# Antibody substitutions at a mixed nonpolar and acidic cupin surface

The site on this cupin domain-containing protein from Pseudomonadota posed a problem of mixed chemistry. Its prolines, valines, methionines and aromatic rings offered nonpolar surface to bury, but lay among charged, mostly acidic side chains that needed water or polar partners. All structures and binding changes described here were computed, not measured in the laboratory.

Target sequence: MSTSKPKIACSHLADSQWERKGLRGFLEYRDLGVVEATEGRFGANVGRAFQAFKPGADAPMHYHTVGFHLTYVLKGWSRSYYEGLGEVVLRAGDCLTYEGEIPQAHLEYSEDFEVLQVTMPADFPTVPIDRK

Starting antibody Fv: VH: DVQLQESGPSLVKPSQTLSLTCSVTGDSSRYHFWSWIRKFPGNRLEYMGYVFYNGATGYNPSLKSRISITRDTSKNQYYLDLNSVTTEDTATYYCANGFPKYWGQGTLVTVSA VL: DIVLTQSPATLSVTPGNSVSLSCRASQSIGLLYHWYQQKSHESPRLLIKFLFILESGIPSRFSGSGSGTDFTLSINSVETEDFGMYFCQQQYSPHRTFGGGTKLEIK

Numbering is sequential along each chain. Antibody residues are marked VH or VL, and all others belong to the target. Each mutant was made from and compared with the current lead, initially the starting Fv, and only predicted improvements were carried forward.

## 1. VH 54 and VL 91

N to D at VH position 54 and Q to S at VL position 91 were evaluated together, and the prediction was strongly unfavorable. VH N54 had only grazed K132, whereas VL Q91 had packed against T65 and hydrogen-bonded to E101. The mutant could not be placed reliably on the target. Serine may have been too short to reach E101, or aspartate repelled by the acidic surface.

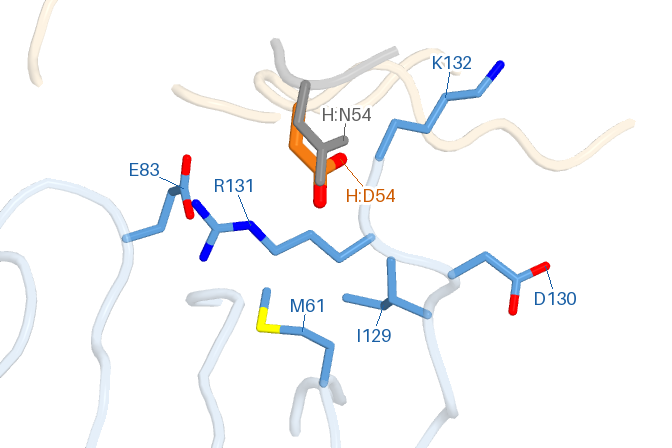
N to D at VH 54, overlaid on the earlier pose near R131 and K132, with the old side chain gray, the new one orange and target residues blue. In every panel, a dashed line is a polar contact in that particular model; only those that persist from model to model count as bonds in the text.

## 2. VL 94

With P to D at VL position 94, predicted binding weakened sharply. The proline had rested against V127, and no dependable binding mode remained. A carboxylate probably suited this nonpolar neighbor poorly, and the loop may have missed proline's rigidity.

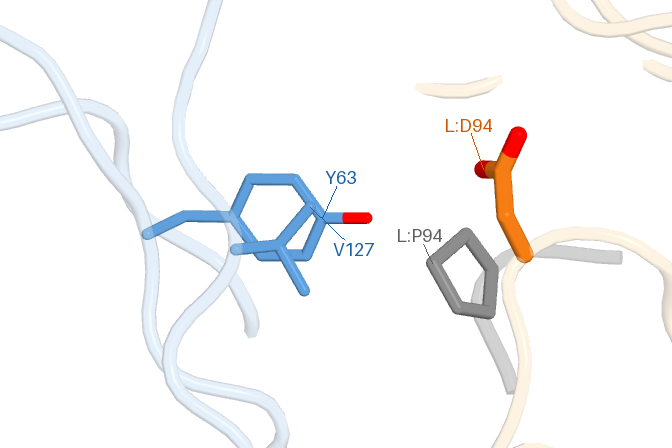
P to D at VL 94, with Y63 and V127.

## 3. VL 94

P to E at VL position 94 was predicted to make a worse binder. Glutamate lost the V127 packing and found no lasting partner. The penalty was smaller than with aspartate, but both acids suggested a preference for a compact, nonpolar residue.

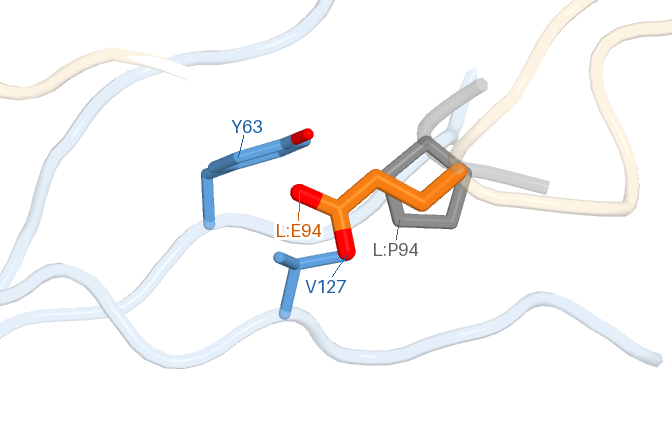
P to E at VL 94, with Y63 and V127.

## 4. VH 50, VH 52 and VL 52

Y to V at VH position 50, F to T at VH position 52 and F to L at VL position 52 yielded a mutant expected to grip about as firmly as the current lead. VH V50 lost a marginal contact with Y63. VH T52 kept P103 and traded packing on Y63 and I129 for a hydrogen bond to E83, while VL L52 kept R41 but lost M120.

Elsewhere, VH F33 met Y63, the VH Y53 backbone hydrogen-bonded to E83, and VH N54 hydrogen-bonded to Y81. These gains may have offset the lost aromatic surface.

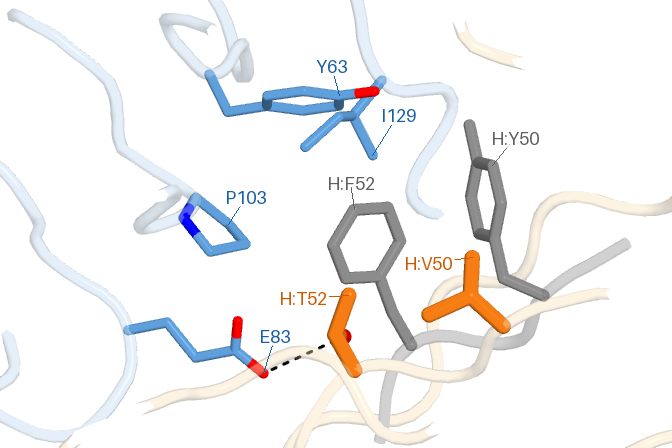
Y to V at VH 50 and F to T at VH 52, with Y63, E83, P103 and I129.

## 5. VL 31, 52 and 96

Following L to I at VL position 31, F to V at VL position 52 and R to S at VL position 96, modelled binding was far worse, with no credible complex. VL L31 had covered R41 and P121, VL F52 had covered R41 and M120, and VL R96 had formed a salt bridge with E101. Losing that charge pair was a plausible cause, though not an isolated one.

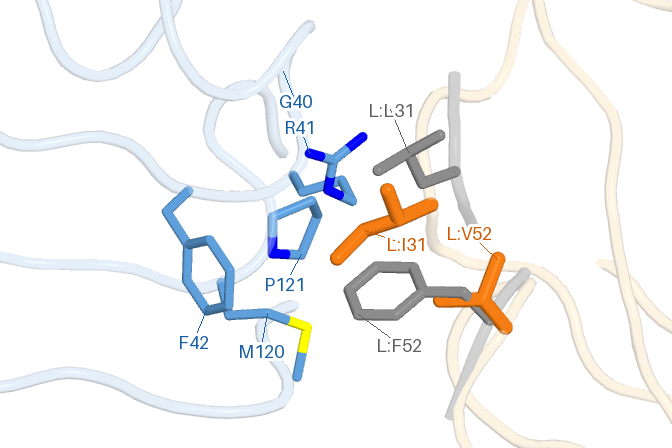
L to I at VL 31 and F to V at VL 52, overlaid on the earlier pose near R41, M120 and P121.

## 6. VL 31, 53 and 94

When the antibody took on L to I at VL position 31, I to T at VL position 53 and P to E at VL position 94, the predicted result was a large loss of binding. The original residues had contacted R41 and P121, M120, and V127, respectively, and the mutant's placement was uncertain. It fared worse than VL E94 alone, suggesting an added cost from altered branching at VL 31, a polar group beside M120, or both.

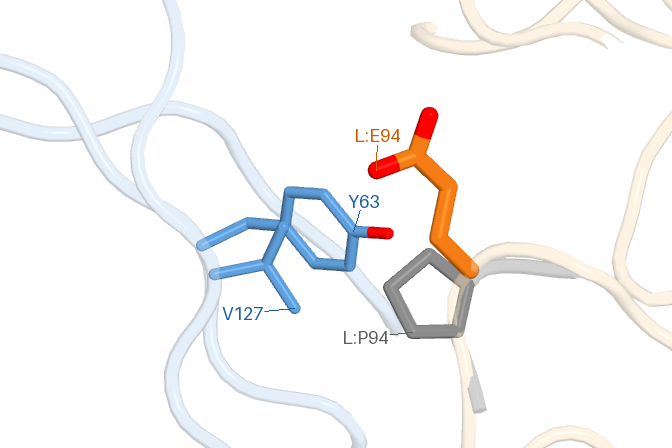
P to E at VL 94, overlaid on the earlier pose near Y63 and V127.

## 7. VL 32, 52 and 92

L to Y at VL position 32, F to Y at VL position 52 and Y to Q at VL position 92 were assessed together, and the computed verdict was strongly unfavorable. VL L32 had nestled among T65, P121 and P125, with VL Y92 also on P125 and VL F52 on R41 and M120. No reliable complex emerged. Crowding at VL 32, the added hydroxyl at VL 52 or loss of a ring against P125 could each have contributed.

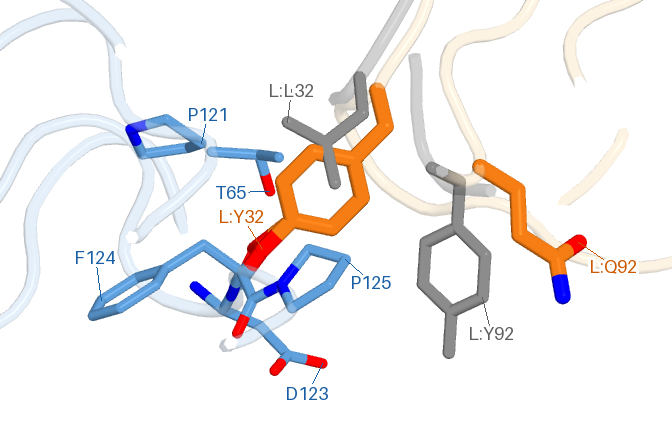
L to Y at VL 32 and Y to Q at VL 92, with T65, P121 and P125.

## 8. VL 31

With L to Y at VL position 31, predicted binding held roughly steady. Tyrosine preserved the packing on R41 and P121, reached G40 and hydrogen-bonded to the E39 backbone. The position apparently had room for a ring, but the extra contacts brought no clear benefit.

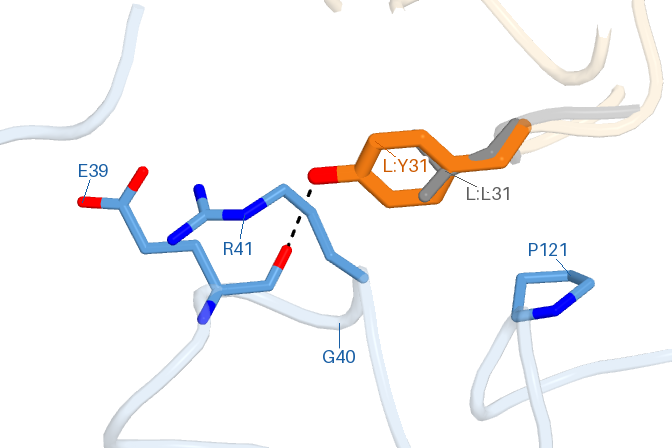
L to Y at VL 31, with E39, G40, R41 and P121.

## 9. VL 52 and 96

F to Y at VL position 52 with R to S at VL position 96 was predicted to make a much worse binder, whose orientation was unresolved. The changes added a hydroxyl to the ring that had lain on R41 and M120, and removed the salt bridge to E101. Both had appeared in earlier unfavorable combinations, but neither was tested alone.

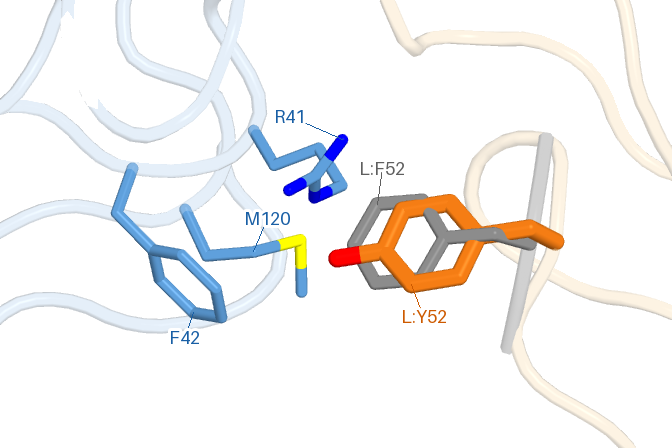
F to Y at VL 52, overlaid on the earlier pose near R41, F42 and M120.

## 10. VH 53

Y to R at VH position 53 yielded a mutant expected to grip more firmly, and it became the current lead. Tyrosine had packed against E83, whereas arginine held no persistent contact. Elsewhere, VH Y50 gained a hydrogen bond to Y63 and VL L32 reached F124. Direct contacts at VH 53 did not explain the gain, although longer-range attraction to the acidic surface may have helped.

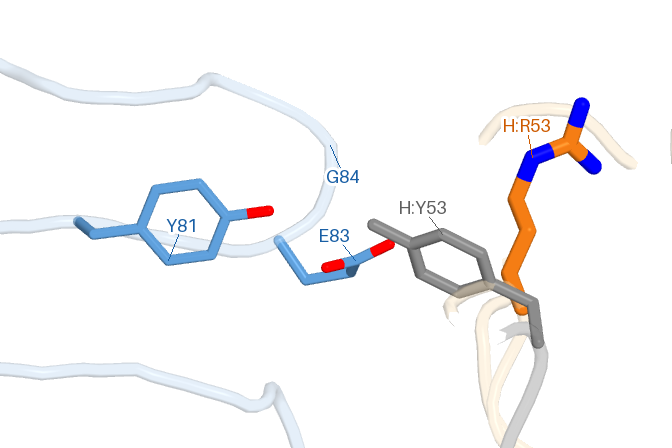
Y to R at VH 53, with Y81, E83 and G84.

## 11. VL 32 and 92

Following L to V at VL position 32 and Y to W at VL position 92, the target was predicted to be bound better, and both substitutions were kept. VL L32 had contacted P121, F124 and P125, whereas the smaller valine sat against T65. Tryptophan extended the tyrosine's contact with P125 across D123 and F124.

VL F52 also gained packing on F42, VL Q91 on T65, and VL R96 a hydrogen bond to Y63. Trimming one side chain may have made room for the broad indole, but their contributions were not separated.

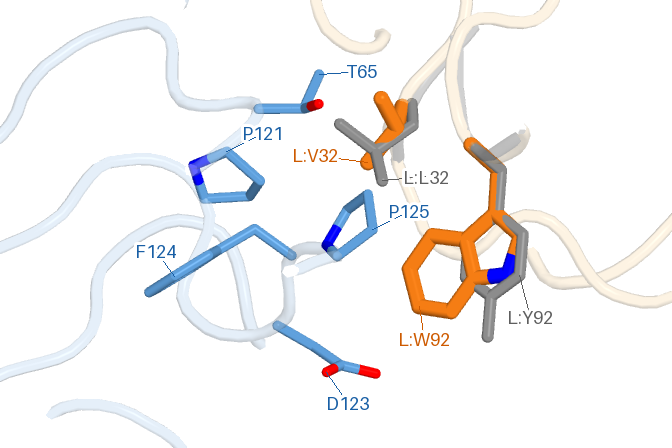
L to V at VL 32 and Y to W at VL 92, with T65, D123, F124 and P125.

## 12. VH 33, VH 53 and VL 31

When the antibody took on F to M at VH position 33, R to K at VH position 53 and L to M at VL position 31, the computed result was improved binding, and all three entered the current lead. VH M33 kept E101 and added Y63, while VL M31 added G40 to R41 and P121. VH K53, like arginine, only brushed E83, and VH H32 gained I102. The flexible methionines may have fitted the surface more closely while lysine preserved the charge.

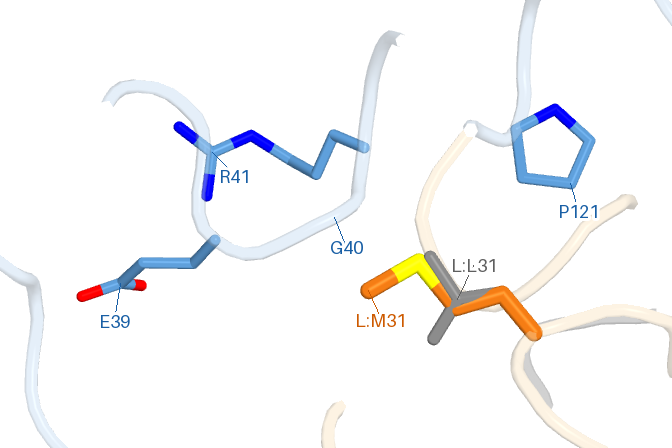
L to M at VL 31, with G40, R41 and P121.

## 13. VH 54 and VL 50

N to Y at VH position 54 and F to K at VL position 50 were evaluated jointly, and the prediction was strongly unfavorable, with no well-defined complex. VH N54 had merely skimmed M61, E83, P103 and R131, but VL F50 had covered T65, V66, G67, M120 and P121. Burying a charge on that largely nonpolar patch was probably costly, although the bulkier VH Y54 could also have mattered.

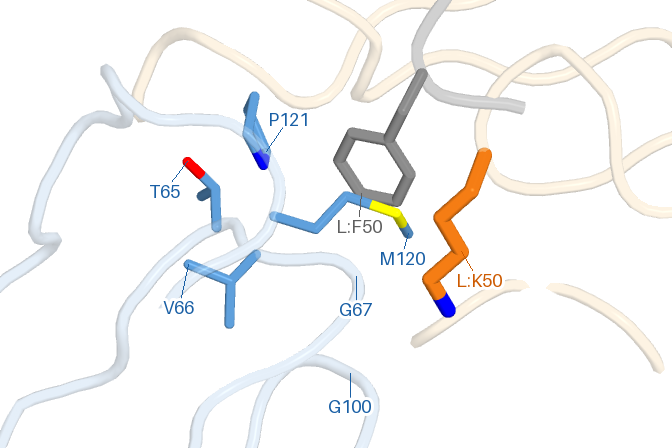
F to K at VL 50, with T65, V66, G67, M120 and P121.

## 14. VH 54 and 100

With N to S at VH position 54 and P to L at VH position 100, predicted binding changed little. Serine retained only a glancing contact with E83, and neither residue at VH 100 engaged the target consistently. VH F99 gained E101 while VL F52 lost F42. Both substituted positions appeared peripheral.

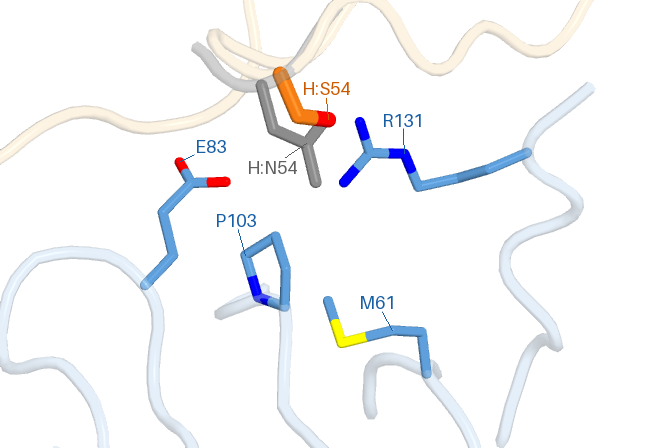
N to S at VH 54, with M61, E83, P103 and R131.

## 15. VH 99

F to L at VH position 99 was predicted to be about neutral. Neither side chain held a stable target contact, which may explain the tolerance. VL V32 lost P125 and VL F50 lost T65 without evident cost.

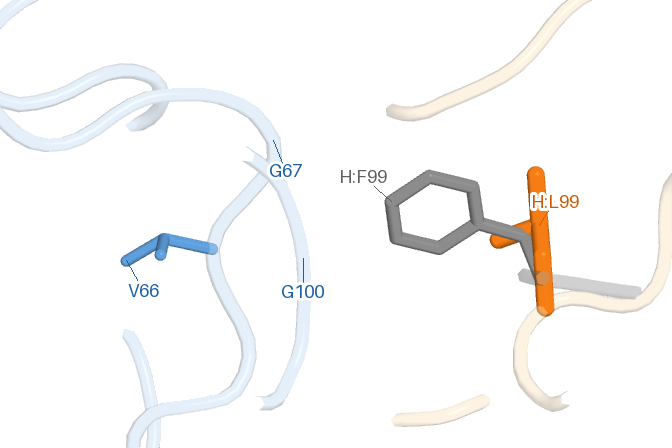
F to L at VH 99, with V66, G67 and G100.

## 16. VL 50

F to Q at VL position 50 yielded a mutant expected to grip far less firmly than the current lead. Glutamine kept G67 and P121 but lost T65, V66 and M120, and VL V32 lost P125. Consistent with the lysine mutant, a flexible polar side chain seemed unable to replace the flat hydrophobic ring.

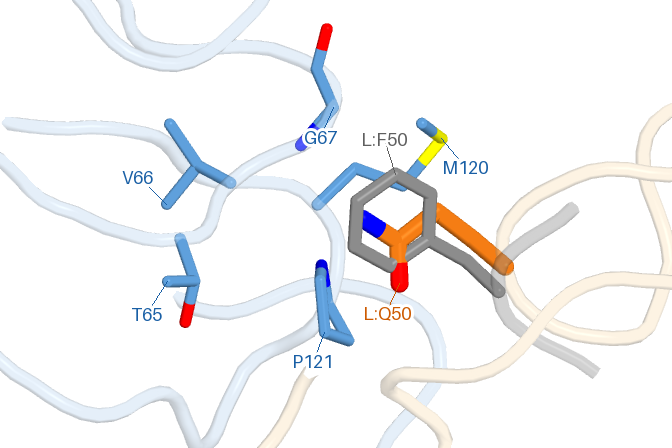
F to Q at VL 50, with T65, V66, G67, M120 and P121.

## What the target asked of a binder

Mutant 12 was the best design overall, with a confidently modelled interface and far better predicted binding than the starting Fv. It carried VH M33 and VH K53 with VL M31, VL V32 and VL W92.

Final sequence: VH: DVQLQESGPSLVKPSQTLSLTCSVTGDSSRYHMWSWIRKFPGNRLEYMGYVFKNGATGYNPSLKSRISITRDTSKNQYYLDLNSVTTEDTATYYCANGFPKYWGQGTLVTVSA VL: DIVLTQSPATLSVTPGNSVSLSCRASQSIGMVYHWYQQKSHESPRLLIKFLFILESGIPSRFSGSGSGTDFTLSINSVETEDFGMYFCQQQWSPHRTFGGGTKLEIK

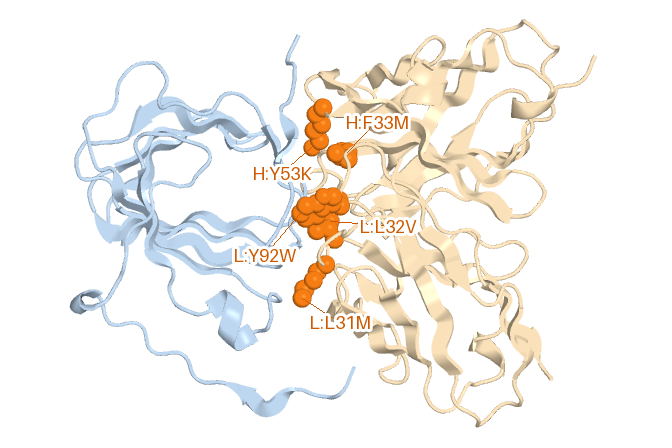
The final complex, with the target pale blue, the antibody pale orange and side chains differing from the start as orange spheres.

The predictions favored broad nonpolar coverage by VL. Single substitutions gave the clearest support to an aromatic VL F50 over V66 and M120, and to VL P94 against V127. Combined substitutions favored a small VL V32 beside a large VL W92 on F124 and P125, and flexible methionines at VL 31 and VH 33. The best design also retained VL F52 and VL I53 on M120, and VH F52 on Y63, P103 and I129.

Around this packing, the favored model supplied partners for the target's acids: VL Q91 and VL R96 for E101, VH R30 for E99 and VH H32 for E83, with a positive charge nearby at VH 53. The predictions disfavored acids at VL 94, polar replacements at VL 50, and combinations that removed a polar partner of E101.